A Minibinder for a Nuclear Transport Factor 2 Family Protein

The starting design was a helical minibinder of 83 residues, set across the strands, loops and helices of a nuclear transport factor 2 family protein from Alkalibacillus. All structures and effects described here were predicted by computation, with the interface judged in models rather than measured.

Target sequence: MNIVCEESCGNAPRKALLRDFSIALTSGDVDAFQDLAVDDLEWQYVGGDKIVGLDQLRHTIQSKGEDNIQELRLENIITHGKTAAVDGVIHYENETYMFCDVYEFNRADKNGKVTKVKSYLIPVPS

Starting design: NKLSKEEKKELKSLKKNAKRFVKIYKAARESGMEEGAAVEIAFRFYPAIAHRYKSKAFLDLLEKLAKKDPDVAELLKVLKERQ

In silico complex, binder last:
């Protein structure tokens, strides 16, 4: 998977965390994101069911096979208090999607952990 | 006329992704997740399937492929339960 991150990516501790979380979640790198989130992490794709539990996510994602994702492009990382948003583009083998992930943290400072992710994923013409 | 190079590539990708989808779905079920939650995790990594699973044209294609591909057959079974 090729990774492209715009100029402001990672220029603050919270933004670097969000960059690393986005990369780990997209690539299925469980070890990289398990220290960044709480045990009862909630993850929801808009329109779908809510997934609860970092351990169940970790176990499931560890079984993920070869990656079908060609490129992850992070365009904007916006932080405010206990909330944040990351948007960008995911290039799959034959399809392109734009995404926006909205995050909630348990703390506003750099030691905060992700408690909730709400994901919007929209196909775009290639 | 025969399928274009791009169409052949897309069909090969779909079969590969069906196998991968089924693998992650089964792992989620084995970990104790309910069917809905297990499908949502698999949809995260295979959004092409997630955005098409209610499409008649897509399901018709999967039915044709499922006759010769057991991973596509398993995918089709999972997606039909979500209708």
């Amino acid at each position: 998977m090729n990774i492209v991150c715009e100029e402001s990516c990672g220029n603050a501790p919270r933004k670097a965390l969000l960059r690393d979380f986005s990369i780990a979640l997209t690539s299925g790198d469980v070890d990289a994101f398990q220290d960044l989130a709480v045990d009862d992490l909630e993850w929801q794709y808009v329109g779908g069911d809510k997934i609860v539990g970092l351990d169940q996510l970790r176990h499931t994602i560890q079984s993920k096979g070869e990656d079908n994702i060609q490129e992850l492009r992070l365009e904007n990382i916006i932080t405010h208090g206990k909330t944040a948003a990351v948007d960008g583009v995911i290039h799959y083998e034959n399809e392109t999607y734009m995404f926006c992930d909205v995050y909630e943290f348990n703390r506003a400072d750099k030691n905060g952990k992700v408690t909730k992710v709400k994901s919007y994923l929209i196909p775009v013409p290639s | 006329n025969k399928l274009s190079k791009e169409e052949k590539k897309e069909l090969k990708s779909l079969k590969k992704n069906a196998k991968r989808f089924v693998k992650i779905y089964k792992a989620a079920r084995e970990s104790g997740m309910e069917e809905g939650a297990a499908v949502e995790i698999a949809f995260r990594f295979y959004p092409a399937i997630a955005h098409r699973y209610k499409s008649k044209a897509f399901l018709d294609l999967l039915e044709k492929l499922a006759k010769k591909d057991p991973d596509v057959a398993e995918l089709l079974k999972v997606l039909k339960e979500r209708q």

The binder's first helix ran along target residues H59 to E66. Its second met target W43, Y45 and I51, and its third lay against target Y92, Y97 and L121. Each step altered the best design so far, called the reference, and was compared with it.

The first step combined E10K, at a first-helix position without steady target contact, and R44A. The second-helix arginine had packed against target W43 and Y45 and hydrogen-bonded to the latter. The pair was predicted to weaken binding. No reliable pose emerged, possibly because alanine could not cover those rings.

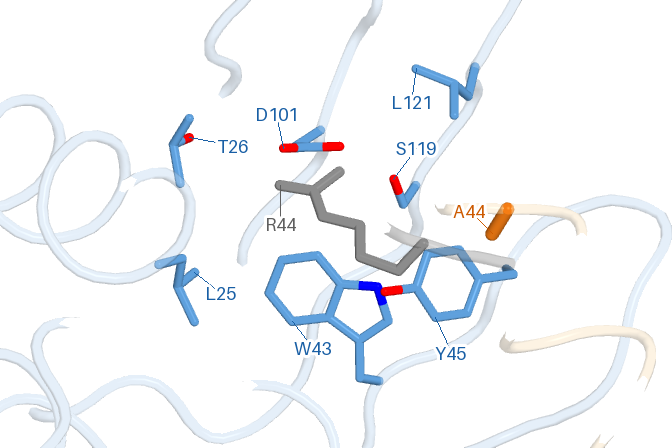
R44A near target W43 and Y45, with the old side chain gray, the new one orange and target residues blue. These views use one predicted model apiece and draw its polar contacts as dashes; the text goes by what most predictions agree on, which may be fewer bonds.

Next came M33F, R44P and F45L. The binder's loop residue M33 had touched target Q56, its F45 had met target I61 and K64, and its R44 lay on the target's rings. The calculation disfavored the set and could not place it with confidence. Proline may have distorted the second helix while removing the arginine's contacts.

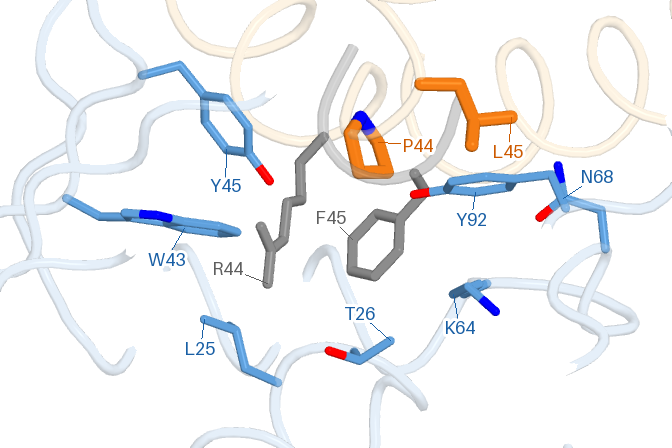
F45L and R44P, laid onto the earlier pose, near target W43, Y45 and K64.

R20N, A28G and H51F altered a salt bridge to target E66, a contact with target T60, and a histidine that lay on target Y97 and P123 and hydrogen-bonded to the backbone of target L121. Computed binding went up sharply, and this became the reference. Binder F51 packed against target Y97, L121 and P123, while binder N20 and G28 only grazed the target. A nonpolar ring plausibly suited that hydrophobic patch, though the gain belonged to the changes together.

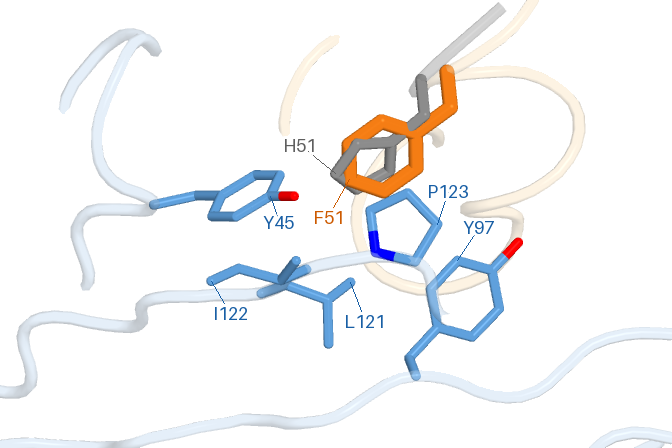
H51F beside target Y97, L121 and P123.

The following step made I24V, M33L and F45L. Binder I24 had rested on target K64, M33 on target Q56, and F45 on target G28, W43, I61 and K64. These changes were expected to hurt. Binder L33 kept its partner, but V24 made only faint contact and L45 reached just target I61 and K64, suggesting looser packing in this combination.

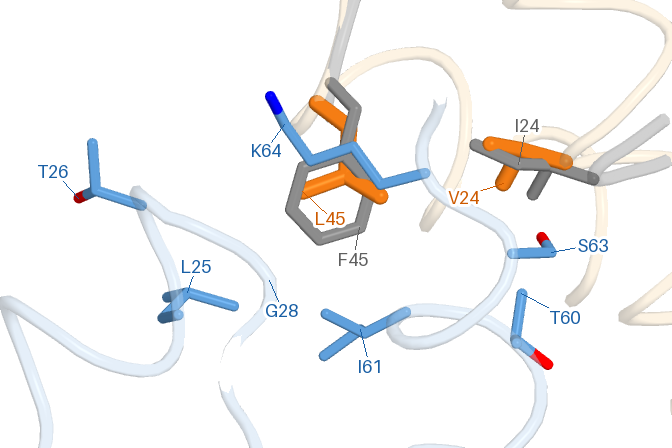
F45L and I24V near target T60, I61 and K64.

I24V and M33L, at the contacts with target K64 and Q56, were then joined by E40D, whose glutamate had lain against target G48 and D49. The calculation favored this set, making it the reference. Binder V24 and L33 retained their partners, D40 hydrogen-bonded to the backbone of target D49, and A37 and F43 gained contacts with target I51 and Y45, respectively. The shorter acid may have fitted the target loop better, but this step differed from the previous one at both 40 and 45.

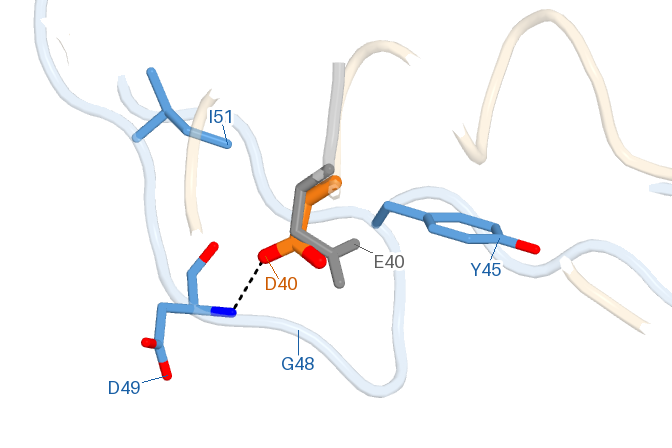
E40D beside target G48, D49 and I51.

K16R and A27L changed the first helix, where the lysine had brushed target E66 and the alanine had packed on target T60. They were predicted to weaken binding greatly. The model gave no dependable pose. Leucine may have been too bulky for the space against the target helix.

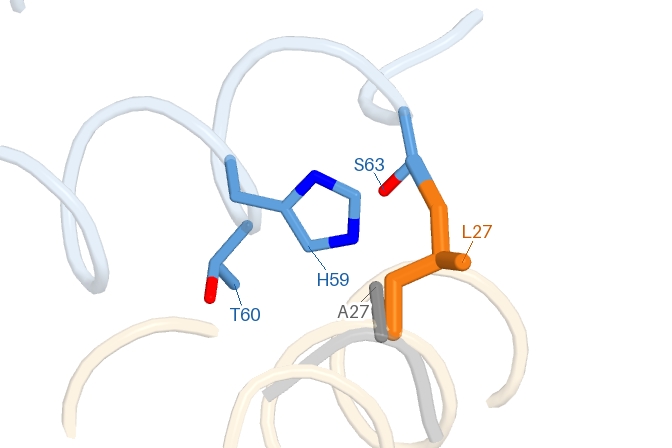
A27L facing target H59, T60 and S63.

Another step paired K9M with I41F. Binder K9 had touched target E93, and I41 had sat among target W43, I51, L57 and T60. Computed binding went down. Binder M9 had no steady partner, and although F41 also reached target I61, A37 lost touch with target I51. The larger ring perhaps wedged the surfaces apart, or the lost lysine contact mattered.

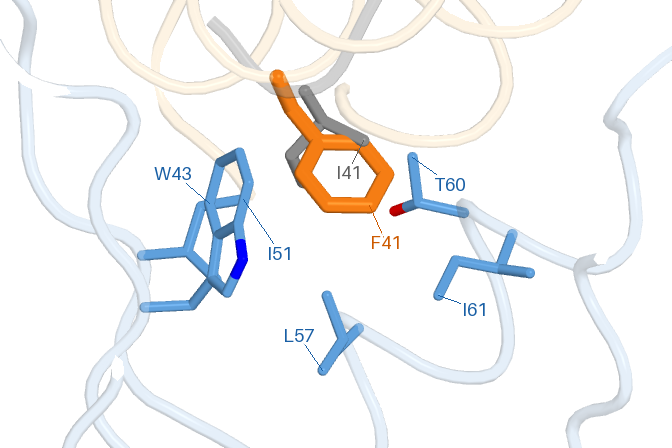
I41F among target W43, I51, L57, T60 and I61.

K16H, P47N and R52M replaced a light contact with target E66, a third-helix proline nestled against target Y92, Y97 and L121, and a salt bridge to target E95. The calculation strongly disfavored them, leaving the pose uncertain. Polar asparagine probably suited the proline's hydrophobic niche poorly, and methionine could not preserve the charge pair.

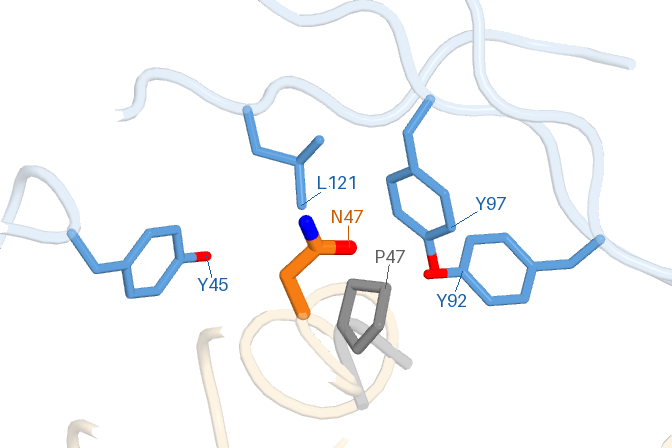
P47N, laid onto the earlier pose, near target Y92, Y97 and L121.

F45L was next combined with P47H. The phenylalanine had packed against target L25, I61 and K64, and the proline against target Y92, Y97 and L121. This was expected to hurt badly. No convincing complex formed in the model, perhaps because histidine matched neither proline's compact shape nor its backbone rigidity.

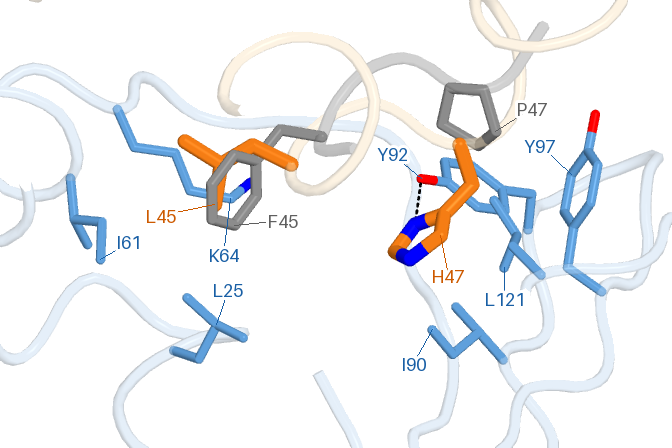
F45L and P47H near target I61, K64, Y92 and Y97.

F43R, F45A and R52E altered a ring lying on target Y45, another against target L25, I61 and K64, and the salt bridge to target E95. Computed binding went down steeply, and the placement became unreliable. Losing both rings likely stripped away hydrophobic packing, while the new glutamate would have faced a like charge.

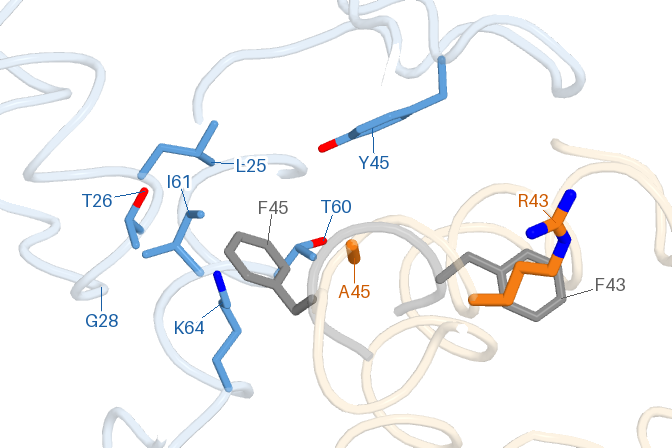
F45A and F43R near target L25, Y45, I61 and K64.

Then came N20Q, A37M and R44V. The asparagine had skimmed target G65 and E66, the alanine had touched target I51, and the arginine had covered target W43 and Y45. The set was predicted to weaken binding markedly. Binder Q20 remained peripheral, M37 added target K50, and V44 still touched both rings, but binder D40, I41 and F43 each lost a contact. The second helix may have seated less well.

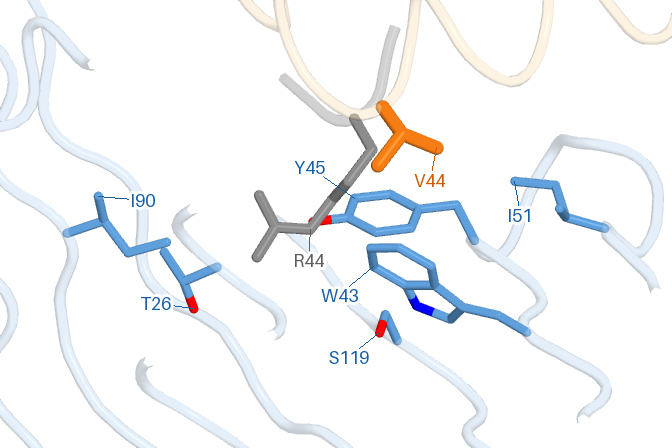
R44V beside target W43, Y45 and S119.

I41V and F45L trimmed neighbors on the second helix. The isoleucine had met target W43, I51, L57 and T60, and the phenylalanine target L25, I61 and K64. The pair was expected to help and became the reference. Binder V41 kept target W43 and T60, and L45 kept target I61 and K64. Binder L33 now reached target T60, R44 hydrogen-bonded to target S119, and Y46 to the backbone of target G65. The smaller side chains may have let the helix settle. Since F45L had also appeared in disfavored sets, its value probably depended on its company.

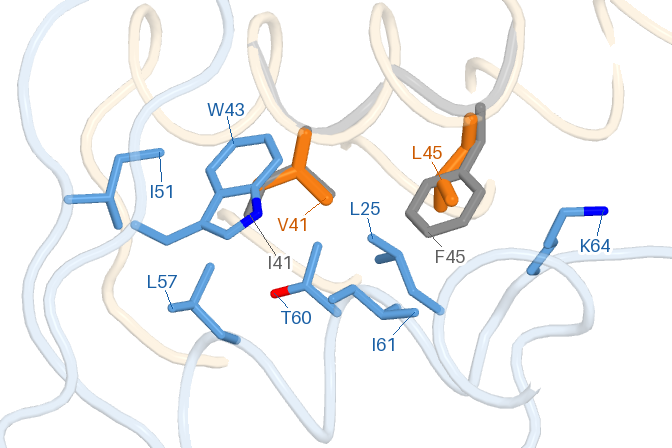
F45L and I41V near target W43, T60, I61 and K64.

A27K, G28A and V41F enlarged two residues that lightly touched the target helix around T60 and one that packed on target W43 and T60. They were heavily disfavored by the calculation. No trustworthy pose remained, which was consistent with crowding and with the earlier results for bulkier residues at binder positions 27 and 41.

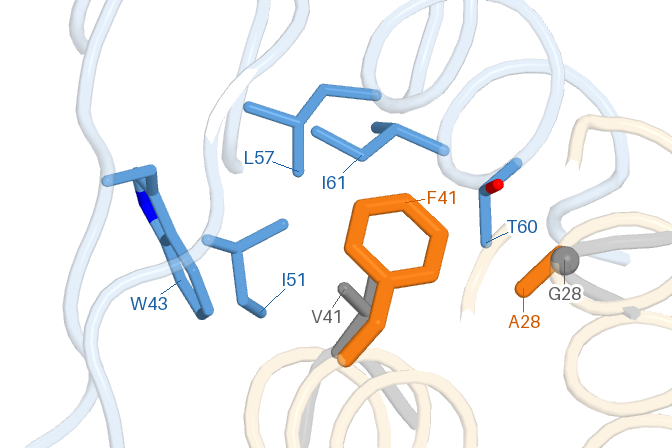
V41F and G28A, laid onto the earlier pose, near target W43, L57 and T60.

R44L, L45Q and P47M changed the arginine at target W43, Y45 and S119, the leucine at target I61 and K64, and the proline at target Y92, Y97 and L121. Computed binding went far down, with no settled pose. Leucine could not supply the arginine's hydrogen bond, and even nonpolar methionine may have been a poor substitute for proline's shape.

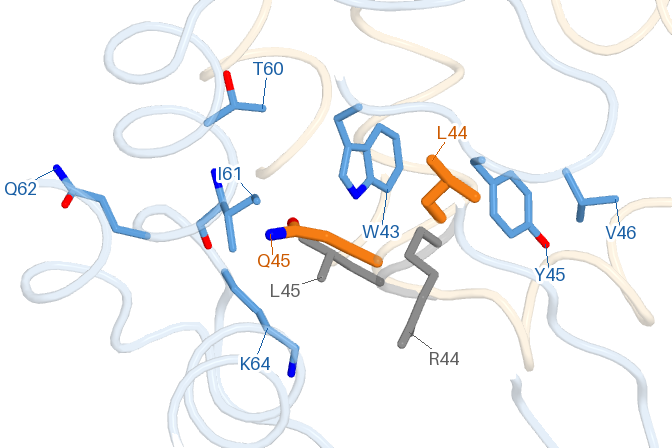
R44L and L45Q, laid onto the earlier pose, near target W43, Y45, I61 and K64.

K16R, V24L and D40E lengthened a lysine now salt-bridged to target E66, a valine on target K64, and an aspartate grazing target W43, Y45, G48 and D49. These conservative changes were predicted to weaken binding severely, and the pose was left in doubt. The contacts did not explain so large a loss.

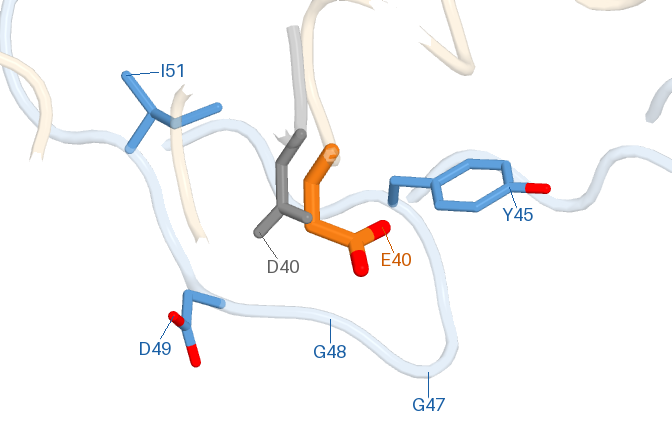
D40E near target Y45, G48 and D49.

R44Q, P47K and A50V changed the arginine at target W43, Y45 and S119, the proline at target Y92, Y97 and L121, and an alanine just brushing target Y45. The set was expected to hurt considerably. The binder could not be reliably placed, plausibly because lysine brought charge into a hydrophobic niche and glutamine lacked arginine's reach.

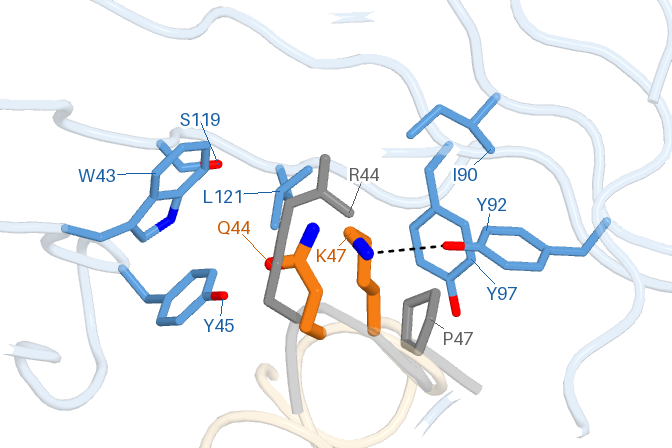
R44Q and P47K near target W43, Y45, Y92 and Y97.

The best design was therefore the reference reached with I41V and F45L, which also carried R20N, I24V, A28G, M33L, E40D and H51F. Its interface was modelled with confidence, and its predicted binding was far stronger than at the start.

Final design: NKLSKEEKKELKSLKKNAKNFVKVYKAGRESGLEEGAAVDVAFRLYPAIAFRYKSKAFLDLLEKLAKKDPDVAELLKVLKERQ

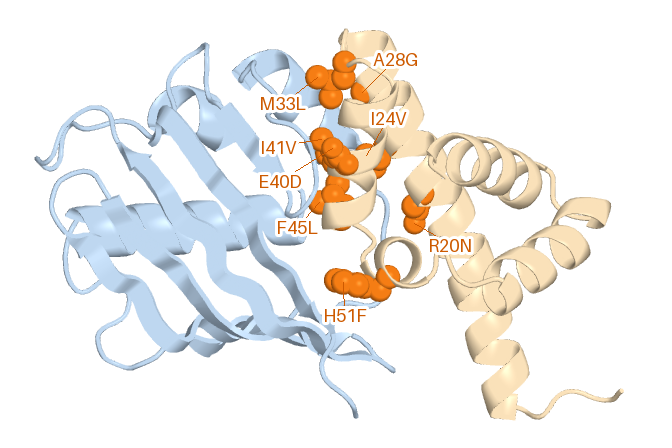
The whole final complex, with the target pale blue, the binder pale orange and side chains that differ from the start as orange spheres.

For this target, the predictions favored a compact proline at binder position 47 and a nonpolar ring at 51, against the patch around target Y97 and L121. They favored arginine at 44, lying on target W43 and Y45 and reaching S119, with phenylalanine at 43 beside it. Every set that replaced binder R44 or P47 was disfavored, although none changed either alone.

Along the target helix and the neighboring K64, the predictions favored modest nonpolar side chains at binder positions 24, 33, 41 and 45, and very small ones at 27 and 28. At the edges, the best model had a short acid at 40 and kept binder K16 and R52 opposite target E66 and E95. The calculations argued against bulk at 27, 37 or 41, polar or flexible substitutes for the proline, and loss of the arginines at 44 and 52.